Fitting a minibinder to an aspartate carbamoyltransferase regulatory chain

A proline sits in a lysine-rich loop on the regulatory chain of aspartate carbamoyltransferase from Archaeoglobi, between a helix and a strand. That patch is the target of our 69-residue minibinder. All structures and outcomes here are computed predictions and may not reflect real binding.

The target: MNDVKHLVISKIKDGTVIDHITPGLAILVLKILGIKPKSSEAVSMAMNVESAKMGKKDIVKVEGKYIGDQELNKIALIAPEATINLIQNYEIIRKFNVKPPEVVENIIKCPNPNCISNSNEPIKSRFRIFLDESRVKAVCDYCGRKLINLEDYI

The starting binder: NVRITELYKDGGQLTLRYTEDDGTSTLAFYADGKPVAQLITYPDGREVANIITYEDGKKKVRTINLDNN

The two are predicted to dock like this:
């Protein structure tokens, strides 16, 4: 009948809860974490829920997954107010807020087709990052293109 | 035809993983019985995210191409 793996997730034993995600962007956080249709992690997601801090937020819970520095940097670019909760044995063992980096290389693709970073030369993209009214903005160091919805370019 | 491989419940949220006969694999998220997001891997390896919202009862889908990773 059911060769289906069934899990009821109210709490996670070991893993990560990412709170205060920019509304609408939880699915991209899953992408950053490498969650795929065929991967085996138990995942739940709440979208556009009430937040005293932000008005509205998204939340992701992933069992069996911990976050590296590269993933943290990418998350911080799209969800600059995010709170990371690391959980072991049903307890939060570490809780911290992400911090957007000041400069990123080879993370953002410049949308200017004439930018030297989009040429055939081996030049990595380079963007300076600004936090403006809780929104992350980026400026290309080569062509000066300004980006305000970074989720489209990562 | 679809083959459900995993089902998770977390309050009003439901997560399903399933595979279709052509090999398409989907990770789907539901809130209160309505789909709200999907991650899809097609047999040729293309990856897509759908974000689904509802305005005045009308379903709106934003599709994001994930192939450039």
């Amino acid at each position: 009948m059911n060769d289906v793996k069934h899990l009821v997730i109210s709490k996670i034993k070991d893993g990560t809860v990412i709170d205060h995600i920019t509304p609408g962007l939880a699915i991209l956080v899953l992408k950053i974490l490498g969650i795929k249709p065929k991967s085996s992690e138990a995942v739940s997601m709440a979208m556009n829920v009430e937040s005293a801090k932000m008005g509205k937020k998204d939340i992701v819970k992933v069992e069996g997954k911990y976050i590296g520095d590269q993933e943290l940097n990418k998350i911080a670019l799209i969800a600059p107010e995010a709170t990371i909760n690391l959980i072991q044995n049903y307890e939060i063992i570490r809780k911290f807020n992400v911090k957007p980096p000041e400069v990123v290389e080879n993370i953002i693709k410049c949308p200017n087709p004439n930018c030297i970073s989009n040429s055939n030369e081996p030049i990595k993209s380079r963007f300076r990052i600004f936090l403006d009214e809780s929104r992350v903005k980026a400026v290309c160091d080569y062509c000066g293109r300004k980006l305000i919805n970074l989720e489209d370019y990562i | 035809n679809v083959r459900i491989t995993e089902l998770y419940k977390d309050g009003g949220q439901l997560t399903l993983r399933y595979t279709e006969d052509d090999g398409t694999s989907t990770l789907a998220f539901y809130a209160d019985g309505k789909p709200v997001a999907q991650l899809i891997t097609y047999p040729d390896g293309r990856e897509v995210a759908n974000i689904i919202t509802y305005e005045d009862g009308k379903k709106k889908v934003r599709t994001i191409n994930l192939d450039n990773n």

Each trial edits the template, meaning the best binder so far. Edited residues always belong to the binder.

We begin with K9Q, in the binder's first strand, where K9 shares a backbone hydrogen bond with the target's I9. The prediction suggests roughly unchanged binding, so the template stays. Q9 only brushes the target from L7 to S10, and the lysine side chain appears to contribute little.

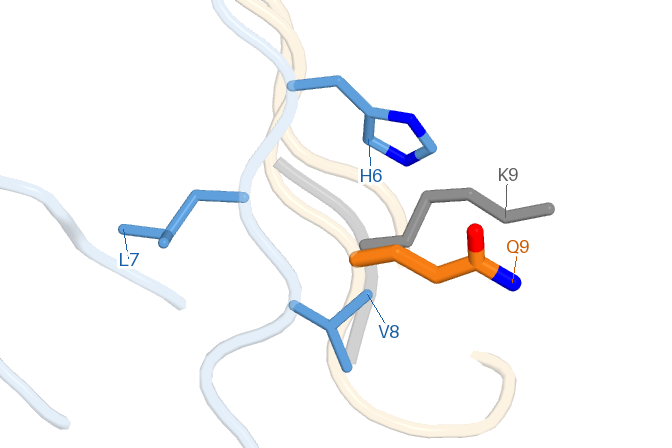
K9Q beside the target's H6, L7 and V8, with the old side chain gray, the new one orange and the target blue. These views use one predicted model apiece and draw its polar contacts as dashes; the description keeps to bonds found in a majority of the models.

Q13R+L27F changes two strand residues, which rest against the target's A46 and P37 respectively. The computed verdict is strongly unfavorable. The model finds no reliable placement for the binder. Both replacements are larger, so crowding is plausible, but neither can be singled out.

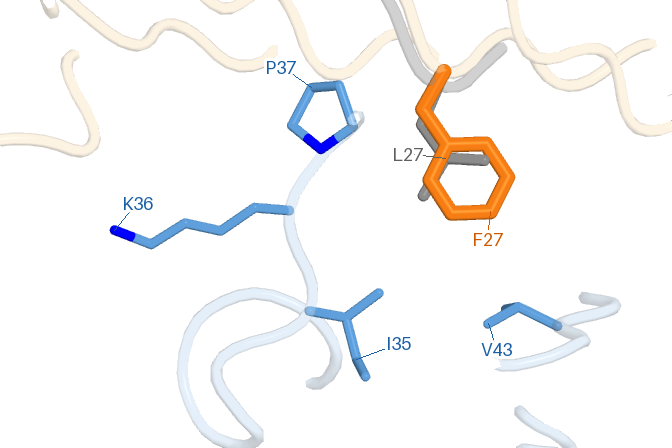
L27F near the target's I35, K36, P37 and V43.

D10N+E47Q swaps two acids for amides. D10 hydrogen-bonds to the target's S44 and forms a salt bridge with K61, while E47 pairs with the target's K36. The template is predicted to remain the better binder. Both amides merely graze their partners, suggesting that at least one of these lysines needs an opposing charge.

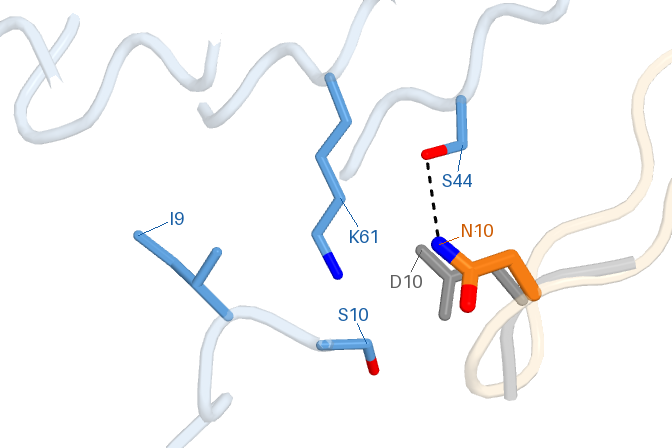
D10N with the target's I9, S10, S44 and K61.

L27F+F29E alters the third strand, where L27 meets the target's P37 and F29 nestles among its I27, L30, V43 and M45. The pair is expected to weaken binding severely. No dependable complex emerges. Burying a charge among greasy side chains is usually costly, though L27F may share the blame.

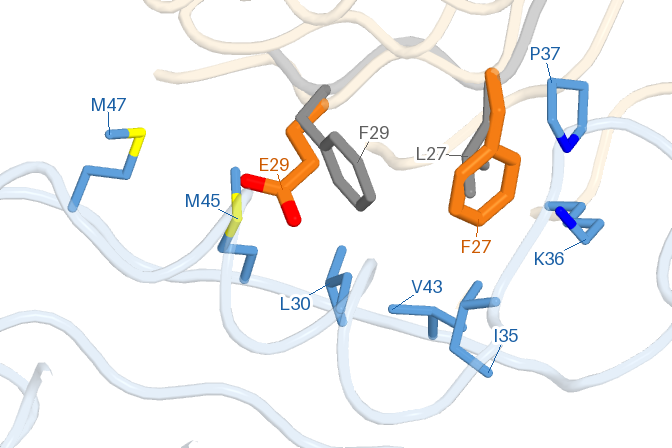
L27F+F29E overlaid on the template's pose, near the target's L30, P37, V43 and M45.

T41V edits a fourth-strand threonine lying against the target's P37. The model suggests better binding, and this becomes the template. V41 keeps the contact. Valine is about threonine's size but has a methyl in place of the hydroxyl, which probably suits proline's nonpolar ring.

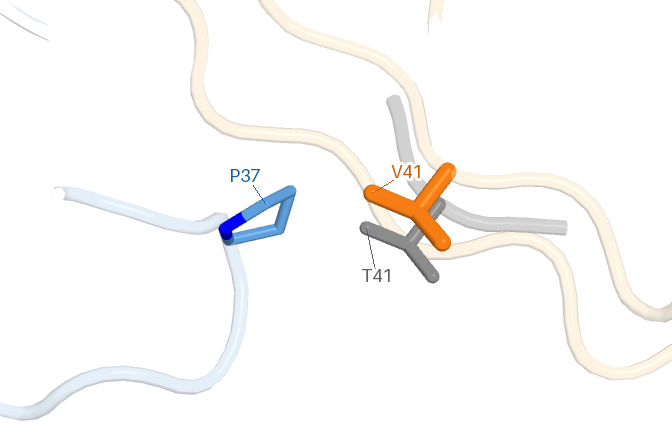
T41V beside the target's P37.

E47P+L66V replaces the acid paired with the target's K36 and a loop leucine leaning on its K31. The predicted effect is very unfavorable. The binder has no trustworthy placement. Proline removes a charge and tends to disrupt strands, while valine shortens the loop side chain, and either could matter.

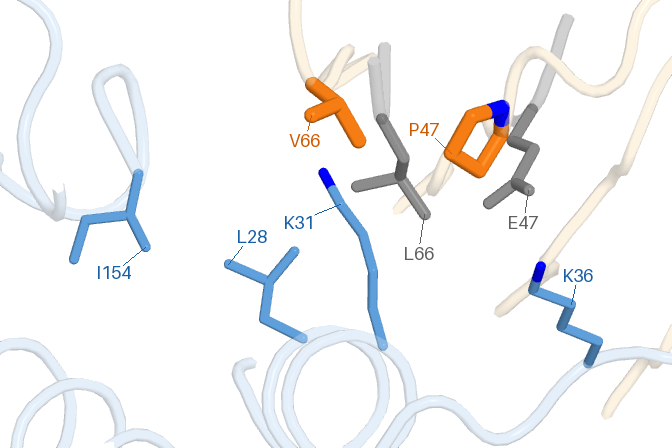
E47P+L66V with the target's L28, K31, K36 and I154.

V41A shrinks the valine facing the target's P37. The template is predicted to bind far better than this variant. A41 touches P37 and K38, but the binder shifts and its D10 loses the salt bridge to the target's K61. Alanine may be too small to fill the space that threonine and valine occupy.

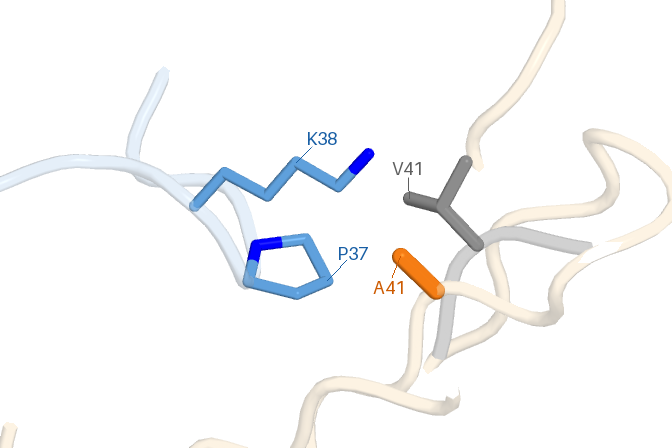
V41A against the target's P37 and K38.

In E6Q+L39I, the first-strand glutamate only skims the target's S40, E41 and A42, and the fourth-strand leucine contacts its P37. The pair is expected to improve binding and becomes the template. Q6 hydrogen-bonds to the backbone of the target's S40, while I39 reaches its I27, L30 and P37. Removing a negative charge near E41 could help, as could a snugger hydrophobic fit, but the credit cannot be divided.

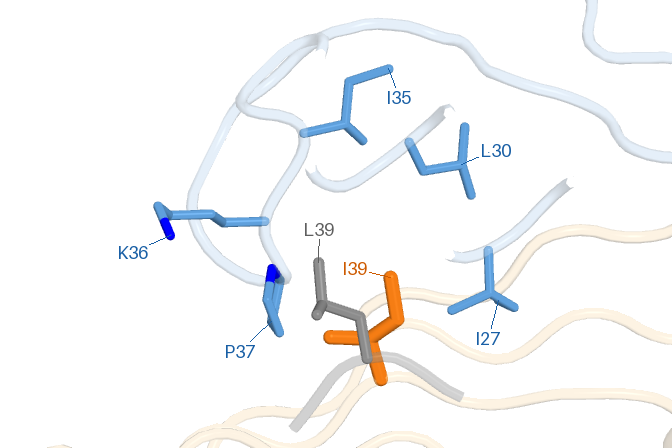
L39I among the target's I27, L30, I35, K36 and P37.

T26F+I51S changes a threonine that hardly meets the target's P37 and a fifth-strand isoleucine set against its I27 and M47. The prediction points to poorer binding. F26 adds no real contact, and S51 only brushes the isoleucine's former partners. Lost hydrophobic cover is the likelier cause, although it is not tested alone.

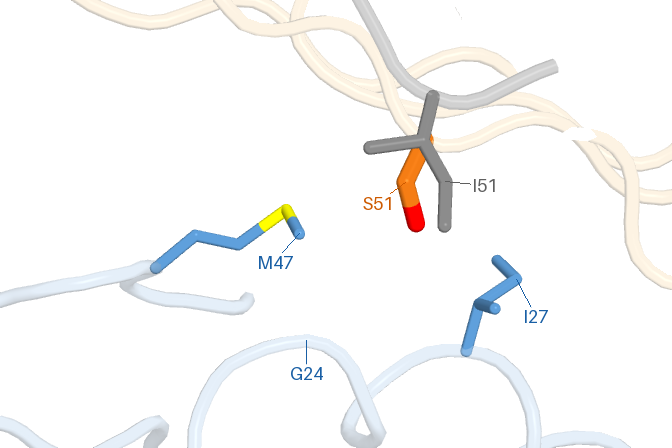
I51S near the target's G24, I27 and M47.

L27M+F29N returns to the third strand, where L27 now touches the target's P37 and V43, and F29 its L30, V43 and M45. The computed call is unfavorable. The binder shifts, with M27 meeting the target's L30, I35 and P37, and N29 its M45 and M47. Neither holds V43, and a small polar amide seems a poor substitute for the ring.

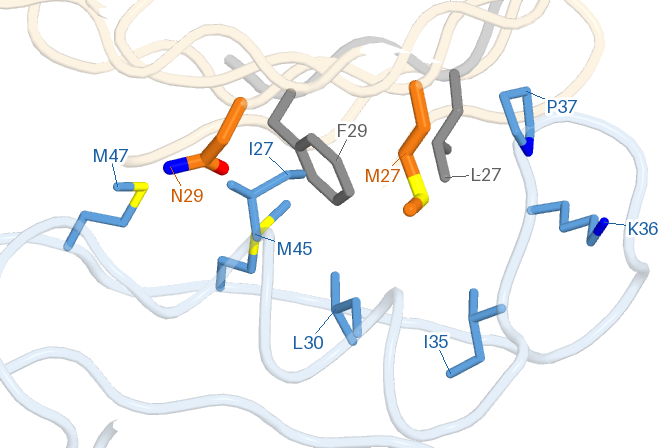
L27M+F29N with the target's L30, I35, P37, M45 and M47.

L66P edits the loop leucine, which both rests on the target's K31 and hydrogen-bonds to it through the backbone. The template is predicted to be much the stronger binder. P66 makes no lasting contact, the binder moves, and its Q6 and D10 lose their hydrogen bonds to the target. Leucine may steady the whole interface from this loop.

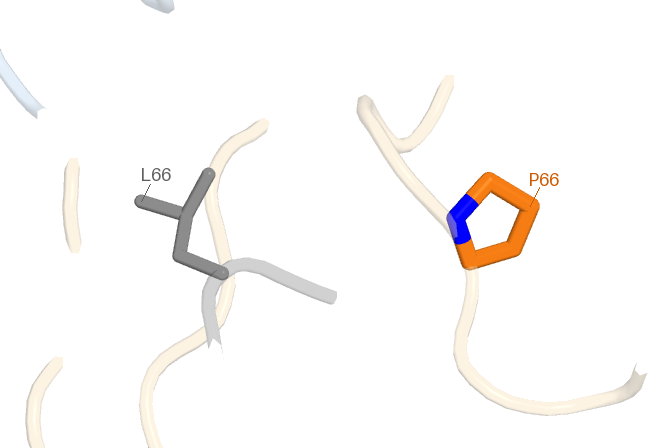
L66P, with the earlier binder overlaid on the new pose and no target residue close enough to draw.

E47A+L66I removes the acid facing the target's K36 and reshapes the leucine at its K31. These edits are expected to weaken binding sharply. The model cannot settle on a complex. Isoleucine is as greasy as leucine, so the lost charge or the altered branching may be responsible.

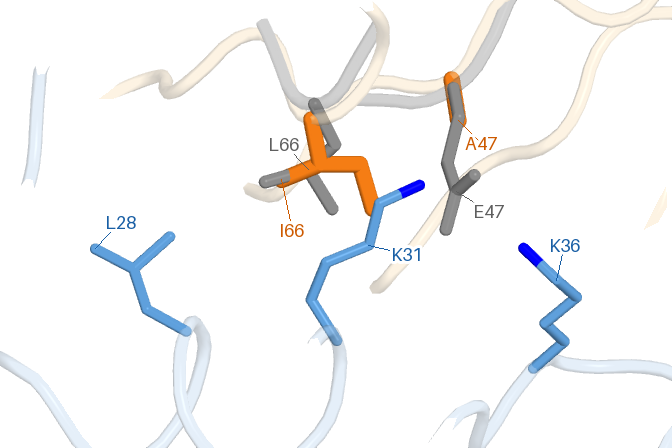
E47A+L66I overlaid on the template's pose, near the target's L28, K31 and K36.

Y8H+F29W exchanges two rings. Y8 lies on the target's A42 and V43 and hydrogen-bonds to E63, while F29 sits among its L30, V43 and M45. The model suggests poorer binding. H8 retains only A42. W29 keeps its neighbors and adds a hydrogen bond to the V43 backbone, but the binder's L27 loses touch with V43. Histidine's shorter reach or tryptophan's bulk could outweigh the new bond.

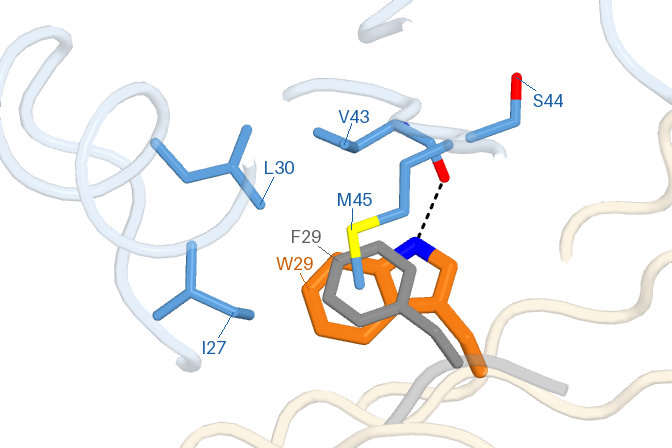
F29W among the target's I27, L30, V43, S44 and M45.

S25G+A37S changes two small strand residues, which touch the target's K38 and I27 respectively. The predicted effect is unfavorable. G25 scarcely reaches the target's P37, and S37 only grazes its I27, M45 and M47. Glycine may loosen the strand, and serine brings a hydroxyl to a greasy surface.

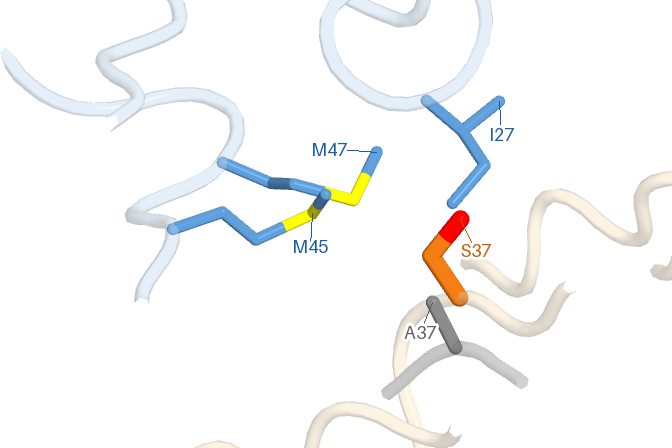
A37S near the target's I27, M45 and M47.

L27I+V36A edits the leucine on the target's P37 and V43, along with a valine that just brushes its M47. The variant is predicted to roughly match the template and is not kept. The new isoleucine holds P37 but not V43, and A36 remains marginal. A similarly sized aliphatic residue seems acceptable at binder position 27.

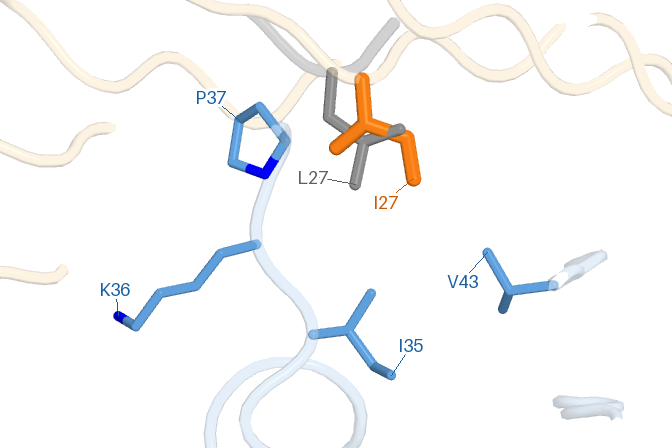
L27I with the target's I35, K36, P37 and V43.

D10E lengthens the acid that engages the target's S44 and K61. It is expected to weaken binding. E10 keeps both the hydrogen bond and the salt bridge, though it now leans on K61 instead of S44. The contacts do not clearly explain the loss, but the shorter aspartate may fit with less strain.

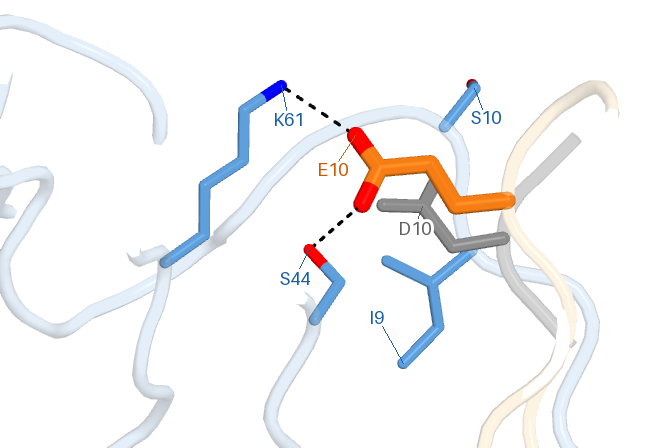
D10E with the target's I9, S10, S44 and K61.

N69Q extends the binder's last residue, which lies faintly against the target's K109. The prediction suggests about the same binding, and the template stays. Q69 makes only glancing contact with the target's K31, as might be expected of a loose chain end.

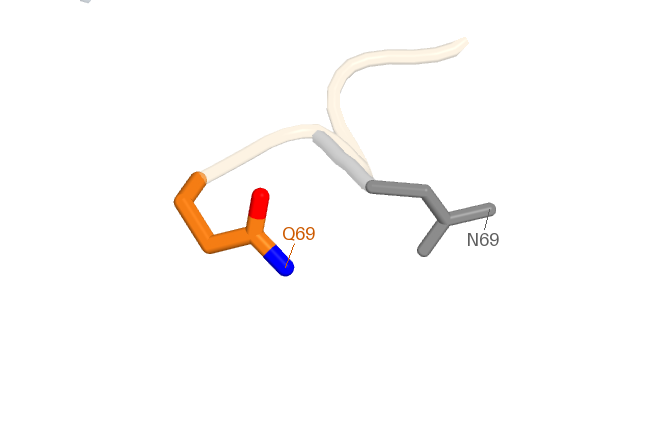
N69Q, with the earlier binder overlaid on the new pose and no target residue close enough to draw.

L66S puts a small polar residue in place of the leucine on the target's K31. The computed call is strongly unfavorable. S66 hardly reaches K31, and the binder's Q6 and D10 lose their hydrogen bonds, as they do with proline. The leucine probably anchors the loop against the hydrocarbon stem of the lysine.

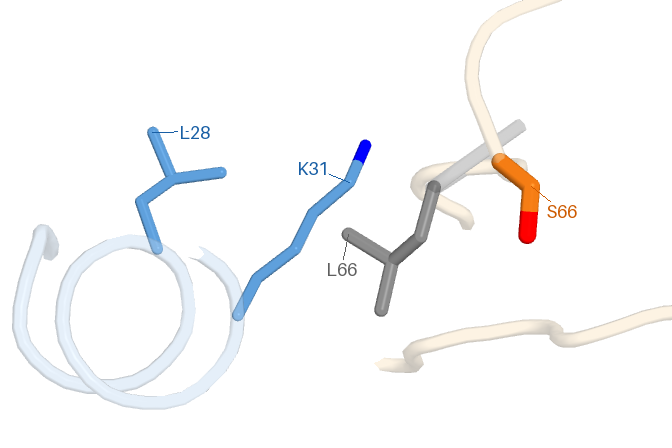
L66S near the target's L28 and K31.

The best design overall carries E6Q+L39I+T41V and is predicted to bind far better than the start, with a confidently modelled interface.

Its sequence: NVRITQLYKDGGQLTLRYTEDDGTSTLAFYADGKPVAQIIVYPDGREVANIITYEDGKKKVRTINLDNN

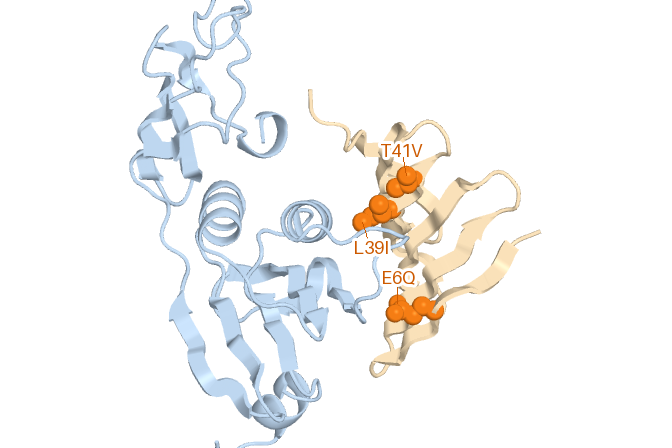
The final complex, with the target pale blue, the binder pale orange and the changed side chains as orange spheres.

For this target, the predictions favor close-fitting hydrophobic cover over P37 and the neighboring I27, L30, V43, M45 and M47. On the binder, that means valine at 41, isoleucine at 39 and 51, leucine or isoleucine at 27, phenylalanine at 29 and alanine at 37. They also favor leucine at 66, against the target's K31. Apart from position 41 and the leucine at 66, these preferences rest on paired edits.

Around that core, the favored binder offers aspartate at 10 to the target's S44 and K61, glutamate at 47 to K36, tyrosine at 8 to E63 and glutamine at 6 to the S40 backbone. The binder's T15 and R17, never edited, hydrogen-bond to the target's backbone at V43 and along the P37 loop.

The predictions argue against shrinking binder position 41, lengthening the acid at 10, or putting proline or serine at 66. More tentatively, they discourage neutralizing the two acids, adding bulk at 27 or 29, and placing polar side chains on the hydrophobic patch.